The target is a family 2 glycosyl transferase from Planctomycetota, possibly a single domain of the protein: MTPIADLHYAIIVPAWNEEAIIAQTVGQLRTIAENLGRPYELIVVDDASSDRTAEYAVAAGARVVRVEKRQIAAVRNAGGHASTAPYLIFVDADTWLPETVLRHALLELDRGAVGGGSRVAFDGRGGPLSEAFFEAFKVLWYAQELAAGCFIFMRRDAFIALKGFDEQWFAGEEFWMSKALKARGRFAFLSEEVVSSARKQRAGTGPRMMLTLLALTVWFAIGRRKPLQSREKLAFWYDGKREGKPIDLG

The starting binder is a nanobody (VHH), numbered sequentially along its chain: QVQLQESGGGLVQPGGSLRLSCTASESISSFIFVGWYRQISGKERELVARIKLRSGSTDYSDSVKGRFTITRDNTKNTVYLQMNSLKRGDTAVYYCNALKRTEGGYQQIWGQGTQVTVSS

Modelled complex:
């Protein structure tokens, strides 16, 4: 009988309408985690998907947590609270995570890192303009050693102490989490890359999304101005973030 | 099934050179990257060098920078690793590795490995 309380880490995958890829993502994550040989759990956080995302995730061997948040920070938080593992590995459904990157992330956590992230290679699905934008945007992230939302890891005790990702932020939540982790201890920014698509998760409607990200970057760089917390200024971002239609809540 | 075939390994003296080749069974222009990992006896597999096929950008581990060069020939579906100034510590099995985009996500492909031995 395997003890139920000996988990070393949890892999947390937020998902909304990812039926086309979620089974392969879960299967690949299970394969690399099994190769590492450390006790783990794999949690898919299903944000009220309207397709067969949750069904396919269960069939592939993930534990599914269903929520209805419509906000990525809240979805990730639900996943982090659903586990008692001492290390939390957040990875998006459209991200390829190499075994060596997962191994290195766990090693850094073992060595006392409070959290970390890695570089990102884009797979070209976003088109040349979108890719050029994200390559330039990555320069800002790498210069500040900020984790990308598609892959970020941390100690659970730091996650709890920080009260998770700040749900008051409708964009840039991973930047603030990276800064908060850096204030608590060593942040391990890995030189290896994960591979991800920009199309479904961030780019949305192309030029408008790019302008929004540039504007958010400027607002972030000038500090305490709180336009990043304004629902009105970010409505375009959340309305188009998932390529789906927003639910009209009145 | 995509296959990767390594060649060019062997025995070489310290300070010598070898060139490894990795040939894919299909066009590499559609791959995200092709690269080389090595496994030194008793240690975990580690990245040596990688080339992203869309941009041509390369990454090297610190232990091989300045000594190893990765290049590609898309017409032969082949990636090369030129290894110069070899040291005893470079003795390992070298594996070709690639990432290909598929309709359902990504597929990682490994070669069978080729032995490189640096010995006097």

The site on the target spans helix residues (Q24, Q28, T100, R103, E131, E135), strand residues (A121, V195, S196) and loop residues (A20, I21, D94 to W96, P98, D123 to R125, E192, E193, S197). At the start, the binder's F33 in CDR1 and L99, Y106 and Q108 in CDR3 gather around target W96. In CDR2, R50 and K52 form salt bridges with target E193, and R54 with target E131. All structures here are predicted, and every effect on binding is a computational judgment of the modelled interface, not a measurement. Each design is built on, and compared with, the best one so far, called the baseline.

F33L/Y106M is strongly disfavored by the calculation. In the baseline, binder F33 rests against target W96. Binder Y106 lies against target W96, D123 and V195, hydrogen bonds to D123, and uses its backbone to bond with Q24 and Q28. The variant has no reliable predicted pose. Leucine and methionine are hydrophobic but offer neither a flat ring nor a hydroxyl, which may be the problem, though the two substitutions cannot be separated.

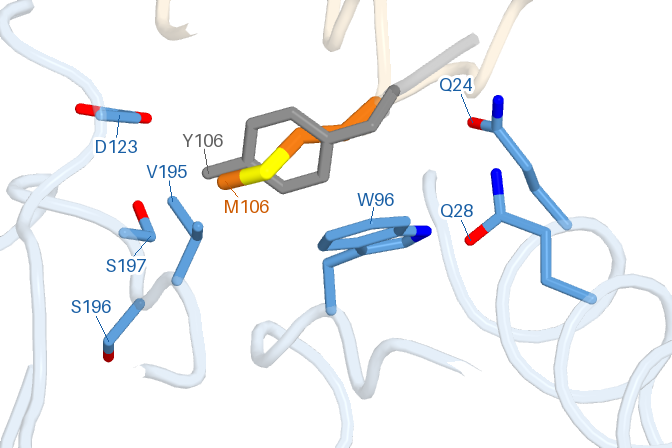
Y106M with target Q24, Q28, W96, D123 and V195, showing the old side chain in gray, the new one in orange and target residues in blue. These views use one predicted model apiece and draw its polar contacts as dashes; the text counts only contacts that most of the models share.

T102D, in CDR3, comes out ahead in the prediction and is carried forward. The threonine only grazes target Q24, and the aspartate only grazes target R125. A negative charge plausibly suits the neighborhood of that arginine, although no salt bridge forms. Elsewhere, binder Y106 gains contact with target T95, and binder D59 is no longer close to the like-charged target E193. Binder E44 and R101 lose their packing against target R103 and D123, respectively.

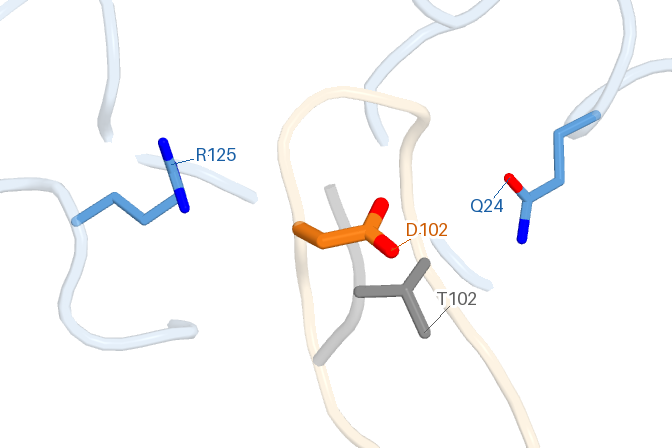
T102D with target Q24 and R125.

K52Y scores below the baseline. This CDR2 lysine forms a salt bridge with target E193, whereas the tyrosine leans on target A121. Binder R50 also loses its bridge to E193, and binder Y106 its backbone bond to target Q28. A small hydrophobic contact apparently does not repay the lost polar ones in this setting.

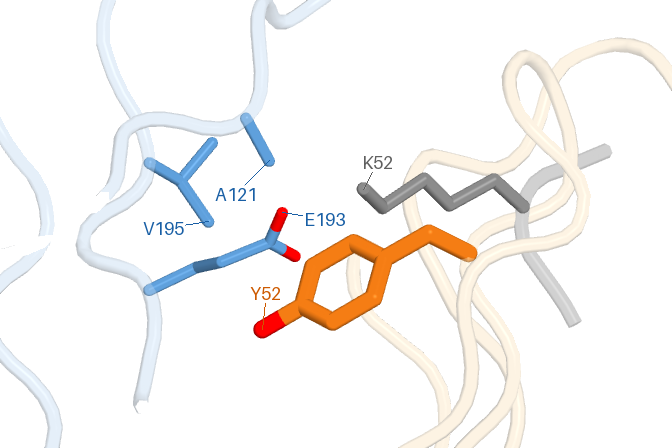
K52Y with target A121, E193 and V195.

Q108R is expected to reduce affinity sharply. The CDR3 glutamine sits against target W96, and with arginine the model cannot place the binder with confidence. Arginine often stacks well on tryptophan, so the old contact alone does not explain this. Its extra length or positive charge may fit poorly here.

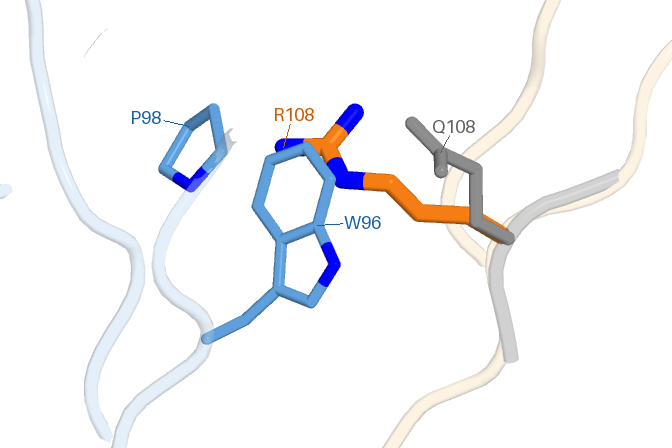
Q108R, overlaid on the baseline pose, with target W96 and P98.

G104V scores about level with the baseline and is not kept. Glycine and valine alike only brush target A20, I21 and Q24, and binder R50 loses its salt bridge to target E193. This part of CDR3 seems to have room for a side chain without rewarding added hydrophobic bulk.

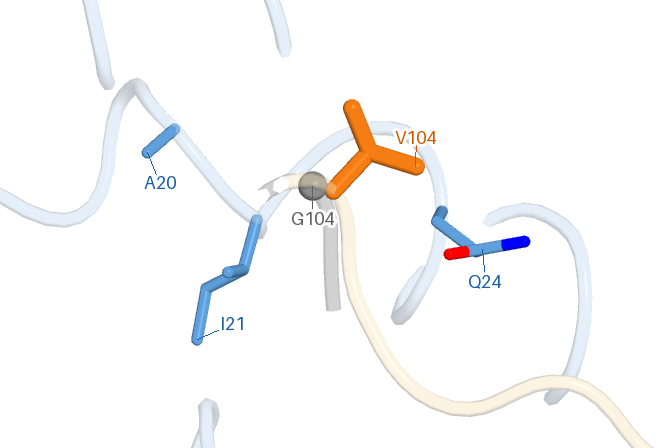
G104V with target A20, I21 and Q24.

With L99M/R101M, the prediction falls far behind. Binder L99 nestles against target W96 and V195. In the current baseline, binder R101 forms salt bridges with target D94 and D123 and lies along R125, despite the like charges of R125 and nearby R199. The variant has no dependable pose. Methionine cannot make those bridges at 101 and is more flexible than leucine at 99, so either substitution could be responsible.

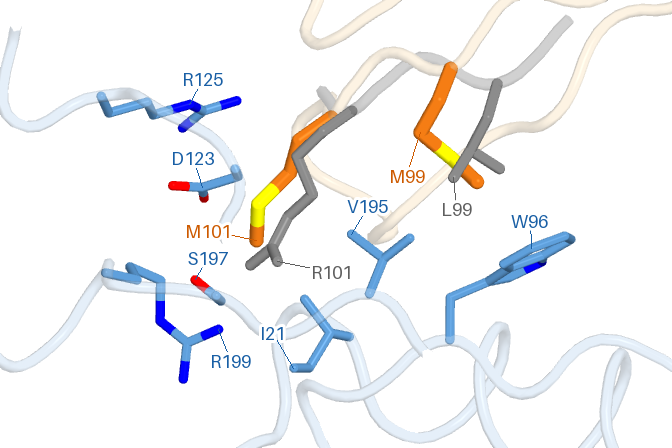
L99M/R101M with target W96, D123, R125, V195 and R199.

The calculation heavily disfavors G105A/Y106E. Binder G105 only skims target I21 and Q24. Binder Y106 by now contacts target T95, W96, D123, V195 and S196, with hydrogen bonds to D123 and the S197 backbone as well as its backbone bonds to Q24 and Q28. No trustworthy pose emerges for the variant. Glutamate would remove the ring and put a negative charge near D123, a likely cost, but alanine at 105 could also restrict the loop's shape.

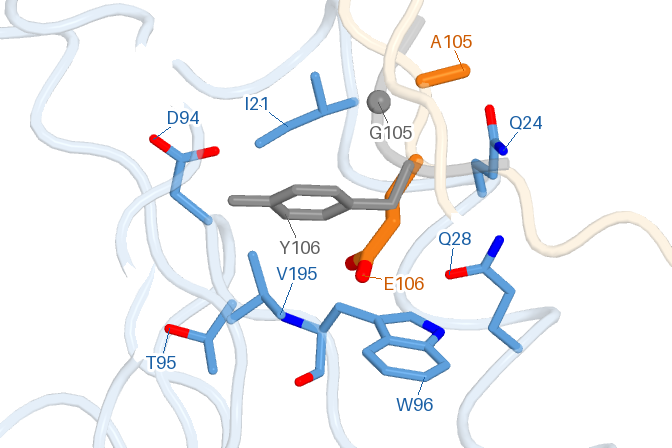
G105A/Y106E, overlaid on the baseline pose, with target I21, Q24, Q28, T95, W96 and V195.

D102R comes out behind. The aspartate's light touch on target R125 gives way to an arginine with no consistent target contact. Binder Y106 loses its links to target Q28, T95 and S197, and binder D59 again sits near target E193. New hydrogen bonds, from binder R101 to the target D123 backbone and from the binder G105 backbone to target Q24, do not appear to compensate. Aspartate outscores both threonine and arginine at 102, which fits a preference for negative charge near R125, perhaps acting through the positioning of CDR3.

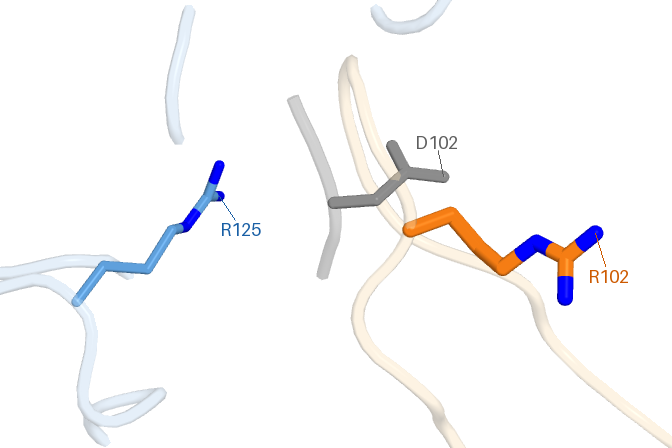
D102R with target R125.

F33S/E103N scores far below the baseline. Binder F33 covers part of target W96, while binder E103 is only marginally in contact with target A20, I21 and R125. The model finds no convincing pose for the variant. Serine is too small and polar to stand in for the ring, making it the natural suspect, but the loss of an acid near R125 may also count.

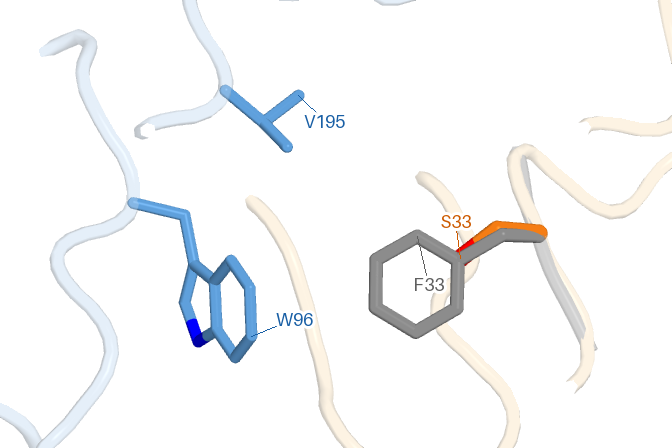
F33S, overlaid on the baseline pose, with target W96 and V195.

For L99I/R101K, a large drop in affinity is predicted. The variant's placement is uncertain, so nothing shows whether binder 99 still meets target W96 and V195, or binder 101 still bridges to target D94 and D123. Both substitutions are conservative, yet isoleucine branches closer to the backbone than leucine, and lysine lacks arginine's broad, flat hydrogen-bonding group. Shape evidently matters at one or both positions.

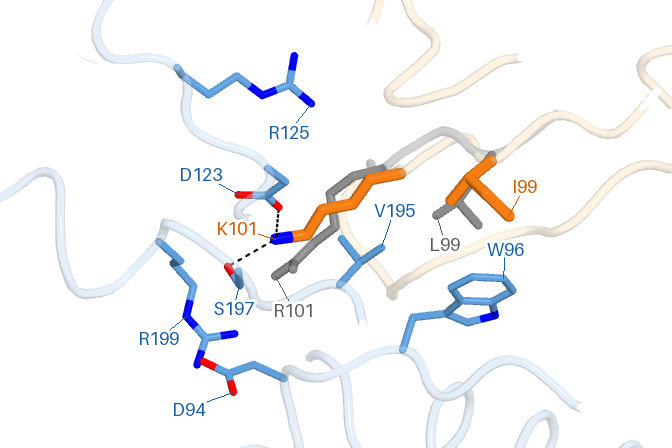
L99I/R101K with target D94, W96, D123, R125 and V195.

R101Y is disfavored by the calculation. The salt bridges to target D94 and D123 disappear, and the tyrosine makes only glancing contact with target I21, R125, S197 and R199. Binder R54 loses its bridge to target E131, while binder E44 regains packing against target R103. Arginine at 101 thus seems worth having despite its positive neighbors. This loss is milder than when 99 changes too, hinting that L99 matters in its own right.

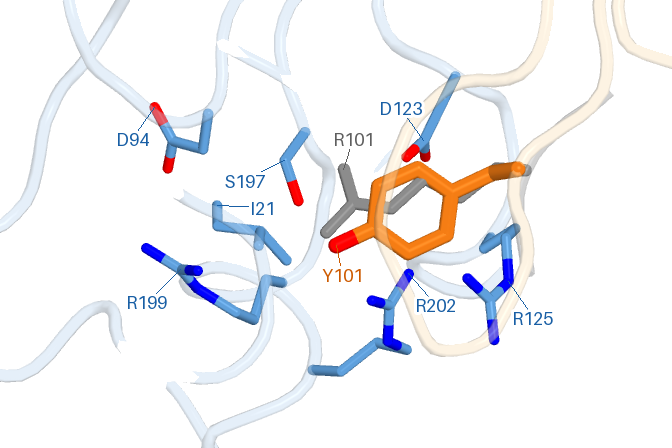
R101Y with target D94, D123, R125, S197 and R199.

L99F/Q108I comes out far behind in the prediction. Both original binder residues touch target W96, with L99 also reaching V195, and the variant cannot be positioned reliably. Phenylalanine may crowd the space that leucine fills, or isoleucine may be a poor replacement for the polar glutamine. More hydrophobicity around W96 does not by itself appear to help.

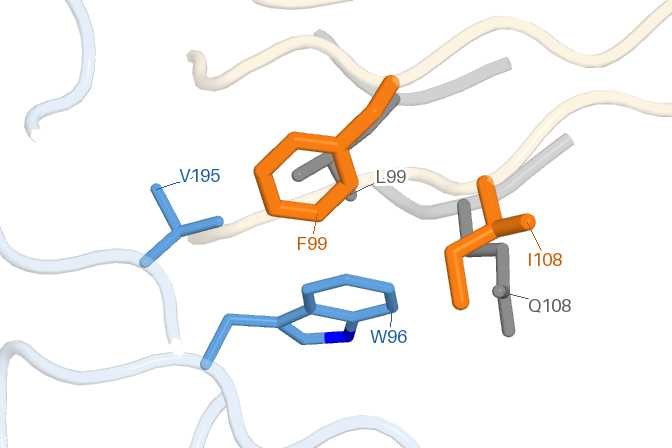
L99F/Q108I with target W96 and V195.

G104S/Q108E is favored by the calculation, and both substitutions join the baseline. Serine at 104 keeps the same faint contact with target A20, I21 and Q24, and glutamate at 108 lies against target W96 as glutamine did. Binder E44 recovers its packing against target R103, and binder R50 loses its bridge to target E193. These contacts do not explain the gain, and neither substitution is isolated. Glutamate does preserve glutamine's shape, which arginine and isoleucine do not.

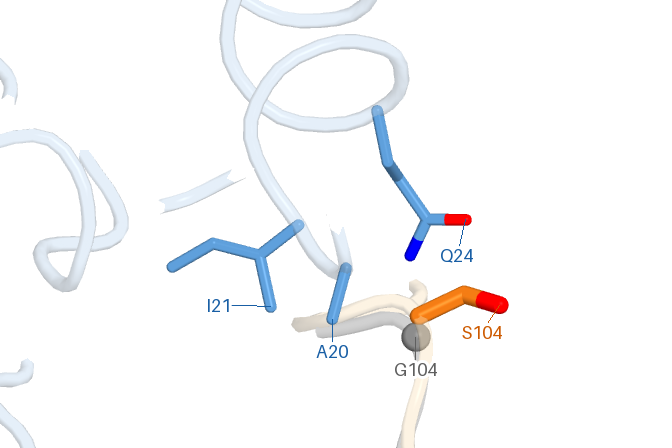
G104S with target A20, I21 and Q24.

K52Y/S55K is expected to enhance affinity and is kept. Binder Y52 again gives up the salt bridge to target E193 and rests on A121, but now it also hydrogen bonds to E193. At CDR2 position 55, a serine with no regular target contact becomes a lysine that bridges to target E135. Since K52Y alone scored below an earlier baseline, the new bridge is an attractive explanation. However, S55K is not tested alone, and G104S/Q108E has been added in between.

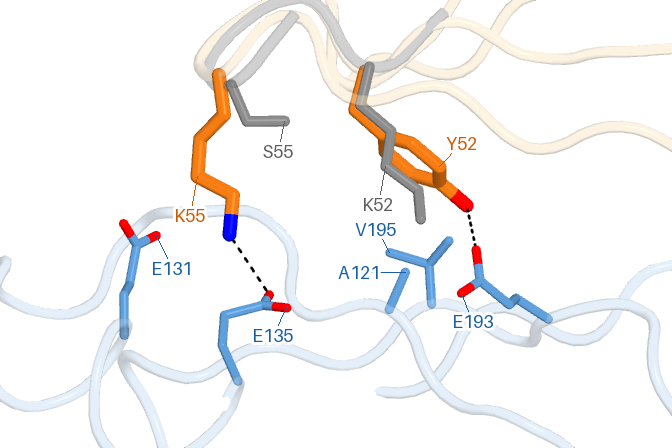
K52Y/S55K with target A121, E131, E135, E193 and V195.

The best design overall carries K52Y/S55K/T102D/G104S/Q108E and scores far above the start, with a confidently predicted interface: QVQLQESGGGLVQPGGSLRLSCTASESISSFIFVGWYRQISGKERELVARIYLRKGSTDYSDSVKGRFTITRDNTKNTVYLQMNSLKRGDTAVYYCNALKRDESGYQEIWGQGTQVTVSS

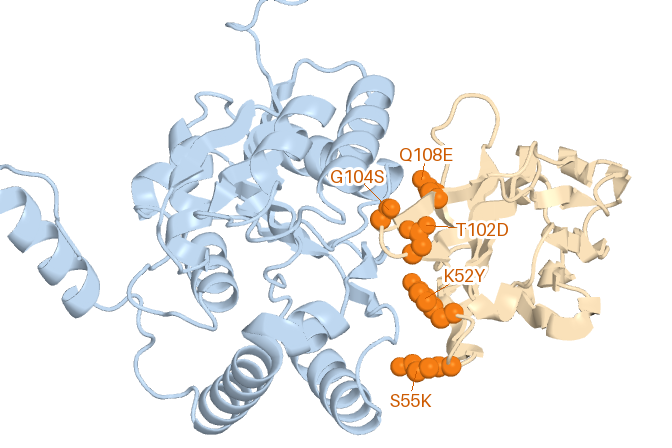
The final complex, with the target in pale blue, the binder in pale orange and side chains that differ from the start as orange spheres.

Against this target, the predictions favor a well-fitted cluster around W96 and V195, supplied by binder F33, L99 and Y106, with Y106 also hydrogen bonding to target D123 and S197. Every design that replaces one of these three fares far worse, though always alongside a second substitution. Binder 108 adjoins the cluster and does best with glutamine or, together with serine at 104, glutamate. Position 104 itself seems tolerant.

Around that core, the predictions favor charges matched to their surroundings: arginine at binder 101 for target D123, aspartate at binder 102 near target R125, and lysine at binder 55 for target E135, paired with tyrosine at 52 for target A121 and E193. In the final model, binder R50 and framework Y37 and L47 engage target E192, and framework E44 pairs with target R103, but these positions are never varied. The choices the calculation disfavors are arginine at binder 102 or 108, tyrosine at 101, tyrosine at 52 on its own, and reshaping the hydrophobic cluster around target W96.